Side-chain changes in a minibinder against a probable nicotinate-nucleotide adenylyltransferase

A lone tryptophan, in a loop beside an arginine, marks one side of the site studied here. The target is a probable nicotinate-nucleotide adenylyltransferase from Candidatus Schekmanbacteria, and the binder is an 88-residue, three-helix protein. All structures and binding effects are model predictions, untested by any assay.

Target sequence: MGIGILGGTFNPIHFGHLRAAEEVREEFNLQKIIFVPSAQPPHKNLKNIIPSNYRKEMVEIAIKGNPFFEVSAIEINREGNSYTIDTICDIKKNYKEDIFLISGVDTFKEFSTWRSVEELVKSCHFIVTSRPGRDLESLVSVLSNTVTKRFPSIVFSYEGVKGRSSVFNISSSSYKMFSMEITGLDLSATAIRENISKGKSIRYLTPAEVEEYIKENNLYK

Starting binder: MSEERRRRAEEFFEAFREIIEQAEEAIKTGDEKTVDEAMDEFEFVTEEYFEASEDADDEEFSEEFRELTEEFIAVRDAYDEREARRRR

Structure prediction before any mutation:
């Protein structure tokens, strides 16, 4: 039994996020999924990222009623830098179960750019998800040309299949990487924000209660 | 159609460049807080980039993003090396 961690901006959370989390939870028989909204960046490089407390509240609303889902404000409440390794280490203080970090395939292909990669691979399992039609087959090749090139002690090698996922050993770790295709919903937070700015409906892209919250707080206008 | 996605991708690339430039300048002036913030911002903007570009599999954009991440890694490696020496 394990604990899943799903980080993200959630600007806003939508059914794509929720379905990915639920499919992973079922497939890996996880005890729970902890959603971790990102903090507000201090930089003004992107103007569509609303204050983190709104994003956290929308996640709370969206997961209400699912006994396997929780939200943590740990990144929002952290003073200073907020790196994935810090989040994993802090969450591990509260759980004896193994931690499974859940990441989309495109994001994980950039793993070599993350802080403390060598420590992170020794701290948790990785569940890498893709929508149908995305190239999951190139993942190991990309990681070999990026992660292993920079950290030769980190090699991903195919072990086999477990259920719906491919299993990979990580040479410097007792933890593993799992890759799996999820039911893909053609949804994005960007498309939702664009619909709102153009006065178009977001009905059925996110839970109705999240939609109402967005309207009540005049978000993304 | 693809013009709107191209414009959006370019906005992200400009943000990445600005973050890298800010990190480089902060390193030169010893502004450790600004360096740390730039590193966090790069990761944050990367997540936003991939969430926004679900159908943008353009080879040209993939190459530009790779070049930016290589530049970012070089900046981060230089910073990490300096921090390791300072903390000894």
């Amino acid at each position: 039994m394990g604990i899943g961690i799903l980080g993200g901006t959630f600007n806003p959370i939508h059914f794509g996020h929720l379905r990915a989390a639920e499919e992973v939870r079922e497939e890996f028989n996880l005890q729970k999924i902890i959603f971790v909204p990102s903090a507000q960046p201090p930089h003004k490089n992107l103007k569509n990222i609303i204050p983190s407390n709104y994003r956290k509240e929308m996640v709370e609303i969206a997961i209400k009623g699912n006994p396997f889902f929780e939200v943590s404000a740990i990144e929002i409440n952290r003073e200073g830098n907020s790196y994935t390794i810090d989040t994993i280490c802090d969450i591990k203080k509260n759980y004896k179960e193994d931690i499974f970090l859940i990441s989309g395939v495109d994001t994980f292909k950039e793993f070599s750019t993350w802080r403390s990669v060598e420590e992170l691979v020794k701290s948790c399992h990785f569940i890498v998800t893709s929508r149908p039609g995305r190239d999951l087959e190139s993942l190991v090749s990309v990681l070999s040309n990026t992660v292993t090139k920079r950290f030769p002690s980190i090699v991903f090698s195919y072990e086999g299949v477990k259920g719906r996922s491919s299993v990979f050993n990580i040479s410097s770790s007792s933890y593993k990487m799992f890759s799996m295709e999820i039911t893909g919903l053609d949804l994005s937070a960007t498309a939702i924000r664009e619909n709102i700015s153009k006065g178009k409906s977001i009905r059925y892209l996110t839970p109705a209660e999240v939609e109402e919250y967005i309207k009540e707080n005049n978000l993304y206008k | 159609m693809s013009e709107e996605r191209r414009r959006r991708a370019e906005e992200f690339f400009e943000a990445f460049r600005e973050i890298i430039e800010q990190a480089e300048e902060a390193i030169k002036t010893g502004d450790e807080k600004t360096v740390d913030e730039a590193m966090d911002e790069f990761e944050f903007v990367t997540e936003e980039y991939f969430e926004a570009s679900e159908d943008a599999d353009d080879e040209e954009f993939s190459e530009e993003f790779r070049e930016l991440t290589e530049e970012f890694i070089a900046v981060r490696d230089a910073y990490d090396e300096r921090e390791a020496r300072r903390r000894r």

Each variant is built from and compared with the best design so far, called the template, which is initially the starting binder.

R76L replaces an arginine in the binder's third helix that hydrogen-bonds to the backbone of target T113 and W114. In a word, the prediction is better, and the mutation enters the template. The leucine rests against target T113 and R150. Removing a positive charge near the target's R115 and R150 may outweigh the lost hydrogen bonding.

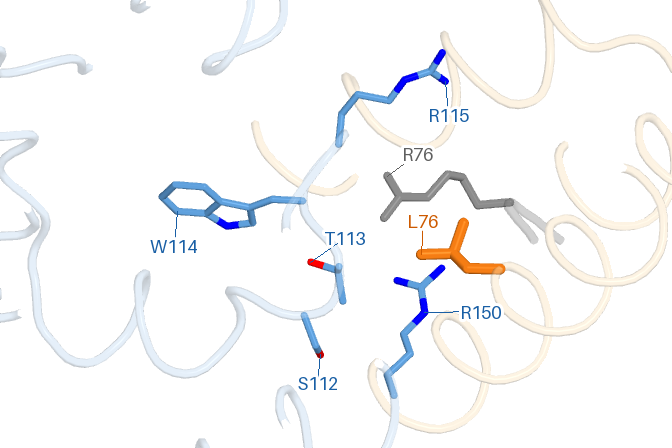
R76L near target T113, W114, R115 and R150, with the old side chain gray, the new one orange and target residues blue. Throughout, dashed lines are the polar contacts of just the one model drawn; the description keeps to bonds found in a majority of the models.

E4Q alters a first-helix glutamate that forms a salt bridge with target K198 but lies near the like-charged E194. With it in place, the binder appears to match the template in predicted binding, so E4 stays. The glutamine only grazes both residues, and losing an attraction and a repulsion together may cancel out.

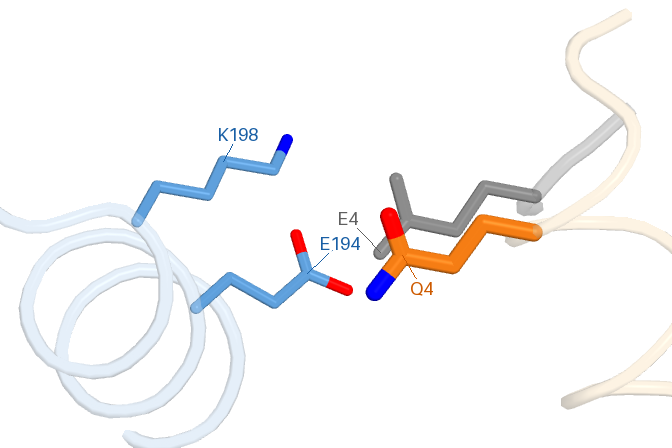
E4Q beside target E194 and K198.

E43A+A52L changes the second helix, where E43 hydrogen-bonds to target T84 and touches W114, and A52 lies against target T190. Under this pair, predicted affinity moves downward, and the template stands. A43 has no lasting contact, while L52 still meets T190. Either the lost glutamate contacts or the added bulk could be responsible.

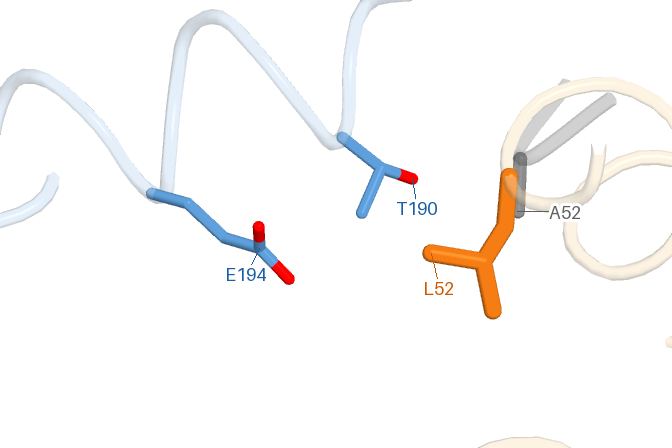
A52L beside target T190 and E194.

E51D+E54Y shortens a second-helix glutamate that hydrogen-bonds to target H17 and replaces a loop residue with no steady partner in this template. The variant is predicted to bind more strongly and becomes the template. D51 nestles against target S188 and A189, hydrogen-bonding to the backbone of A189 and T190 and to the T190 side chain, while Y54 remains unengaged. A short carboxylate plausibly suits the exposed backbone amides at the start of this target helix, although its effect is not isolated.

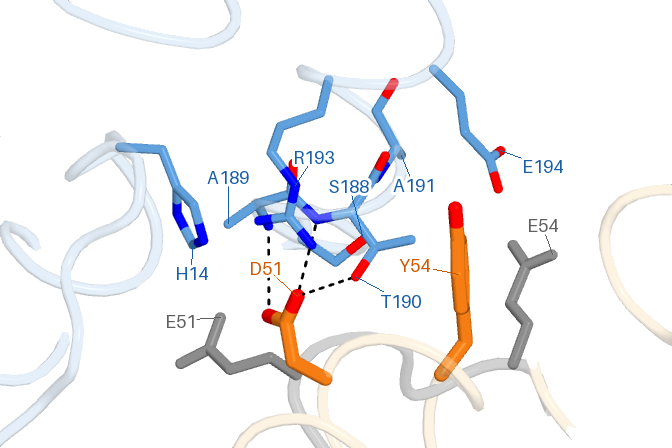
E51D+E54Y with target S188, A189, T190 and their neighbors.

R8Y+F44R replaces a first-helix arginine, salt-bridged to target E194, and a second-helix phenylalanine lying among target T9, P41 and I49. Compared with the template, the pair produces looser predicted binding and is dropped. Y8 touches target T190, while R44 forms a salt bridge with target E75 and a hydrogen bond to the S82 backbone. These contacts seemingly fail to repay the lost aromatic packing and original salt bridge, and binder D51 also loses part of its hold.

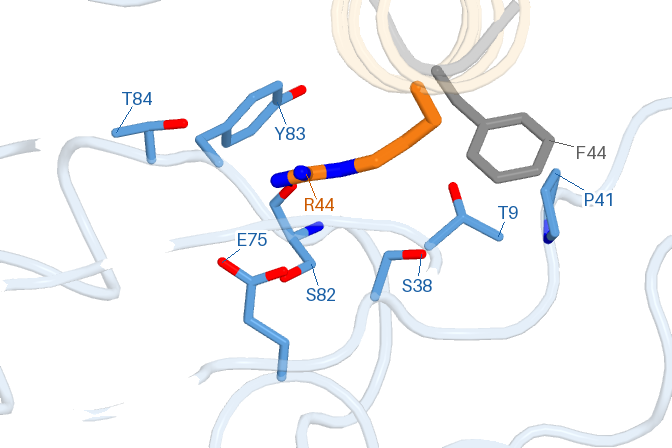
F44R among target T9, S38, P41, E75 and S82.

Y54I revisits the loop position, where the tyrosine has no steady target contact. Here the model expects better binding, and I54 is carried forward. The isoleucine has no steady partner either. Elsewhere, binder D77 gains contact with target R150 and binder F44 leaves target T9, but these shifts do not clearly explain the gain.

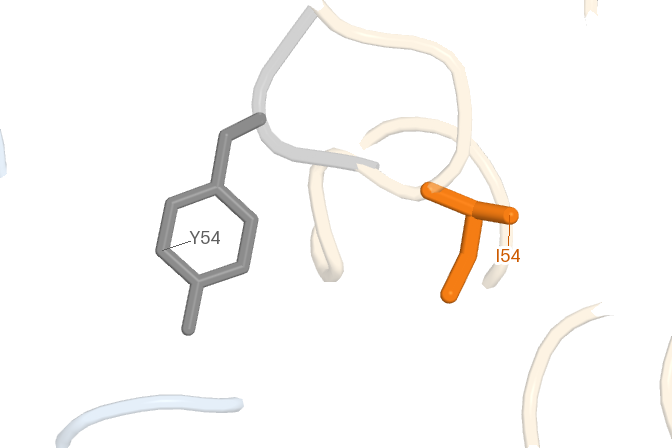
Y54I, with the old binder laid onto the new pose and no target residue close enough to draw.

L76Q exchanges the third-helix leucine, which now leans on target R150. The one-word verdict on predicted binding is better, and Q76 joins the template. The glutamine hydrogen-bonds to the backbone of target T113 and to R115. Since leucine beats arginine and glutamine beats leucine, this basic patch seems to favor an uncharged side chain, preferably one that can hydrogen-bond.

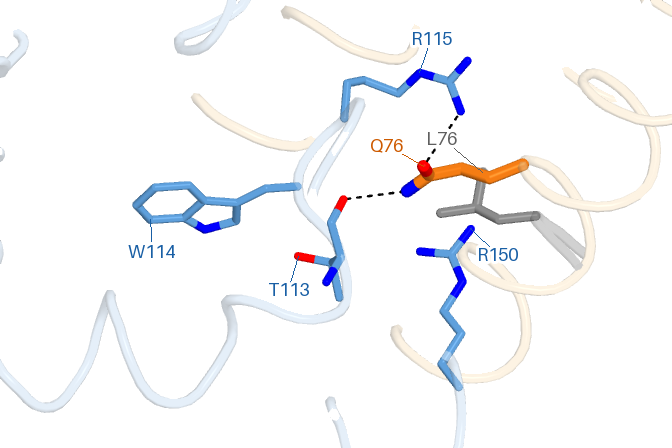
L76Q near target T113, W114, R115 and R150.

D36E+T46L changes two second-helix residues: D36 touches target N81 and hydrogen-bonds to Y83, while T46 has no regular partner. With both in place, the binder appears to outbind the template in the model, and both are kept. E36 hydrogen-bonds to N81 and, through a backbone contact, to Y83. The binder's L46 lies against target E110, and its F42 gains contact with target T113. Longer reach at 36 and more nonpolar surface at 46 could each contribute.

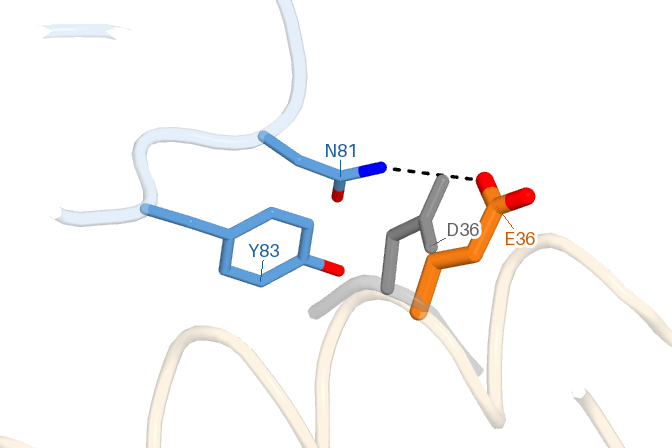
D36E beside target N81 and Y83.

E4D+F13L shortens the glutamate paired with target K198 and replaces a first-helix phenylalanine without steady target contact. Under these mutations, computed affinity falls sharply, and neither is retained. D4 keeps the salt bridge and L13 stays off the target, so the contacts do not account for the fall. F13 may support the binder's own fold.

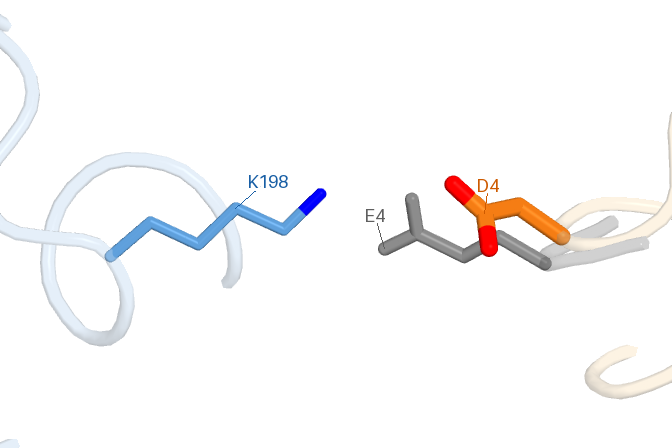
E4D beside target K198, with the old binder laid onto the new pose.

D51L+D77E replaces the aspartate hydrogen-bonded to target A189 and T190 and lengthens a third-helix aspartate salt-bridged to target R150. This variant is expected to bind far less strongly and is set aside. E77 preserves its salt bridge, whereas L51 merely brushes target L187 through T190. Leucine's inability to hydrogen-bond through its side chain is the likelier cause, although binder Q76 also loses its bond to target R115.

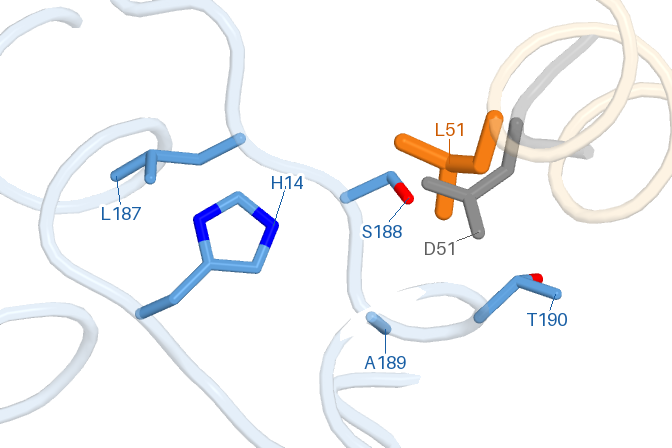
D51L beside target H14 and L187 through T190.

I20V trims a first-helix residue with no steady target contact. Relative to the template, it produces about equivalent predicted binding, and I20 remains. The valine is similarly unengaged, and despite some rearranged hydrogen bonds elsewhere, the missing methyl group seems to matter little.

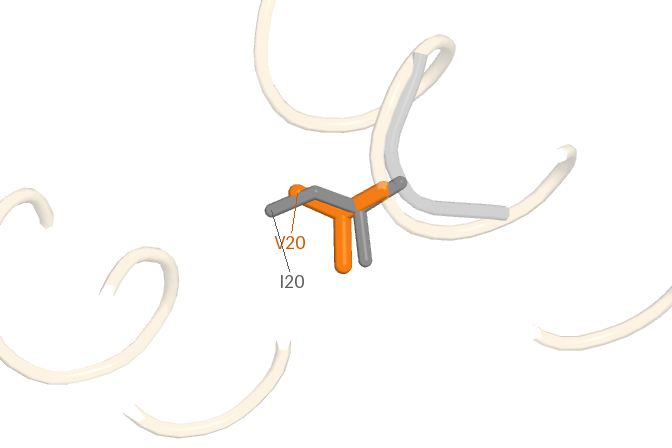
I20V, with no target residue close enough to draw.

E36Q+E41Q neutralizes two second-helix glutamates, the first bonded to target N81 and Y83, the second lying against target P42 and L46. The upshot is much worse predicted binding, so both glutamates stay. Q36 touches N81 without hydrogen bonding, Q41 retains only P42, and binder D40 loses its bond to the target S82 backbone. A weakened polar network may be the cause, but neither mutation can be singled out.

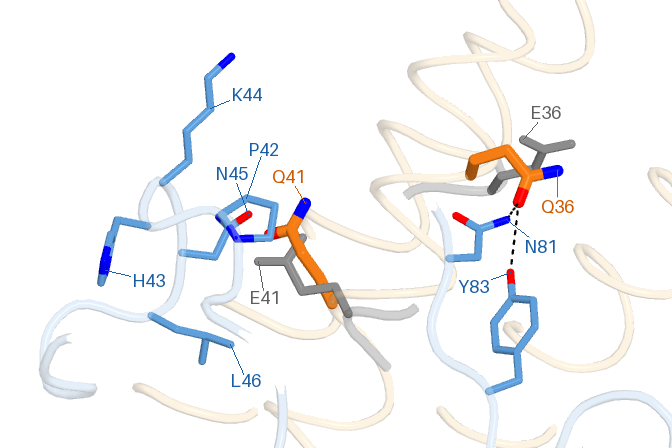
E36Q+E41Q with target P42, L46, N81, Y83 and nearby residues.

I19V shortens a first-helix isoleucine resting on target N45. Summed up in a word, the predicted effect is neutral, and the template is unchanged. The valine hardly reaches N45, suggesting that this contact contributes little.

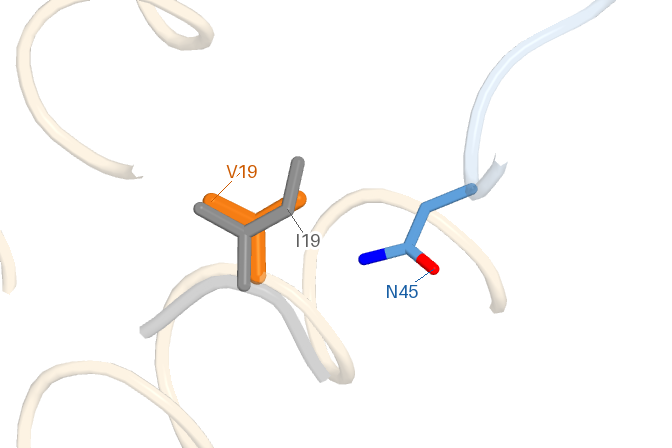
I19V beside target N45.

E47Q alters a second-helix glutamate that lies against target T9 and hydrogen-bonds to both its backbone and side chain. With this mutation, the binder appears to fall far short of the template in predicted affinity, and E47 is retained. The glutamine loses the T9 bonds and only skims target G8 and T107. Because the two side chains are nearly the same size, the result suggests that this loop needs a carboxylate, whose oxygens can both accept hydrogen bonds.

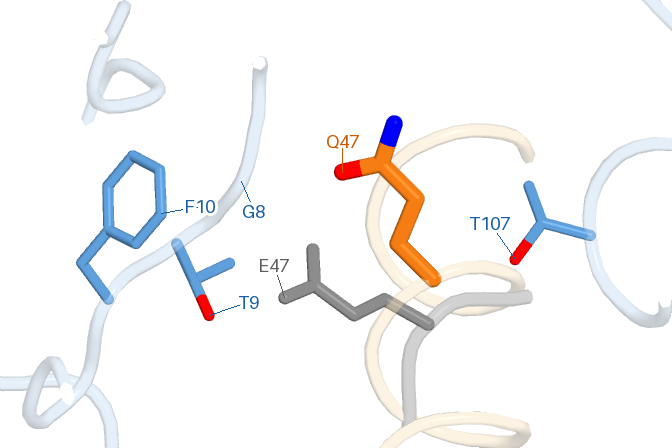
E47Q near target G8, T9, F10 and T107.

E4D+I73V shortens both the glutamate paired with target K198 and a third-helix isoleucine touching target T113 and R150. Under this combination, modelled affinity moves downward, and the pair is discarded. D4 has no steady contact this time, while V73 keeps both partners. Both variants containing E4D fare worse, but each carries another mutation, and E4Q is tolerated, so a lost salt bridge alone is an unconvincing explanation.

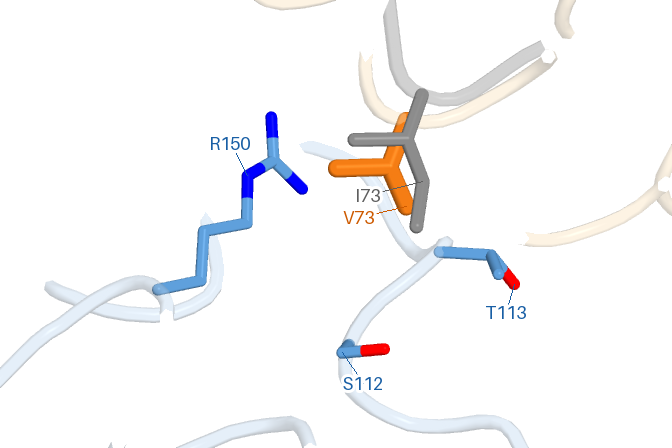
I73V near target S112, T113 and R150.

The best design overall is therefore the template produced by D36E+T46L, which differs from the start by D36E+T46L+E51D+E54I+R76Q. It is predicted to bind far better than the starting binder, and its modelled interface is confident.

Final binder: MSEERRRRAEEFFEAFREIIEQAEEAIKTGDEKTVEEAMDEFEFVLEEYFDASIDADDEEFSEEFRELTEEFIAVQDAYDEREARRRR

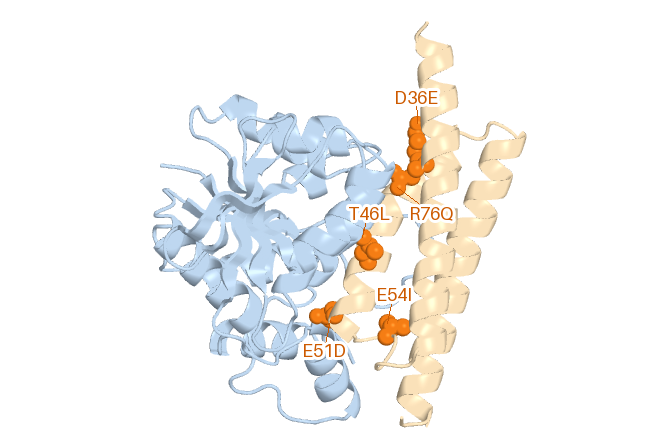
The final complex, with the target pale blue, the binder pale orange and side chains that differ from the start as orange spheres.

The predictions favor a second helix that presents carboxylates to the target's backbone and polar side chains. The clearest case is binder E47 at target T9. Paired mutations also support a short aspartate at 51, facing target A189 and T190, and glutamates at 36, near target N81 and Y83, and at 41. Among these acids, the favored design places nonpolar groups: F44 against target P41 and I49, and L46 and F50 against target E110.

On the third helix, the predictions favor a neutral, hydrogen-bonding glutamine at 76, with binder D77 and D80 pairing with target R150 and R115. Isoleucine is preferred to tyrosine at binder position 54 for unclear reasons, while 19 and 20 tolerate valine. The models argue against a positive charge at 76 and an amide at 47 and, less certainly because other mutations accompany them, against leucine at 51, arginine at 44 and the loss of F13.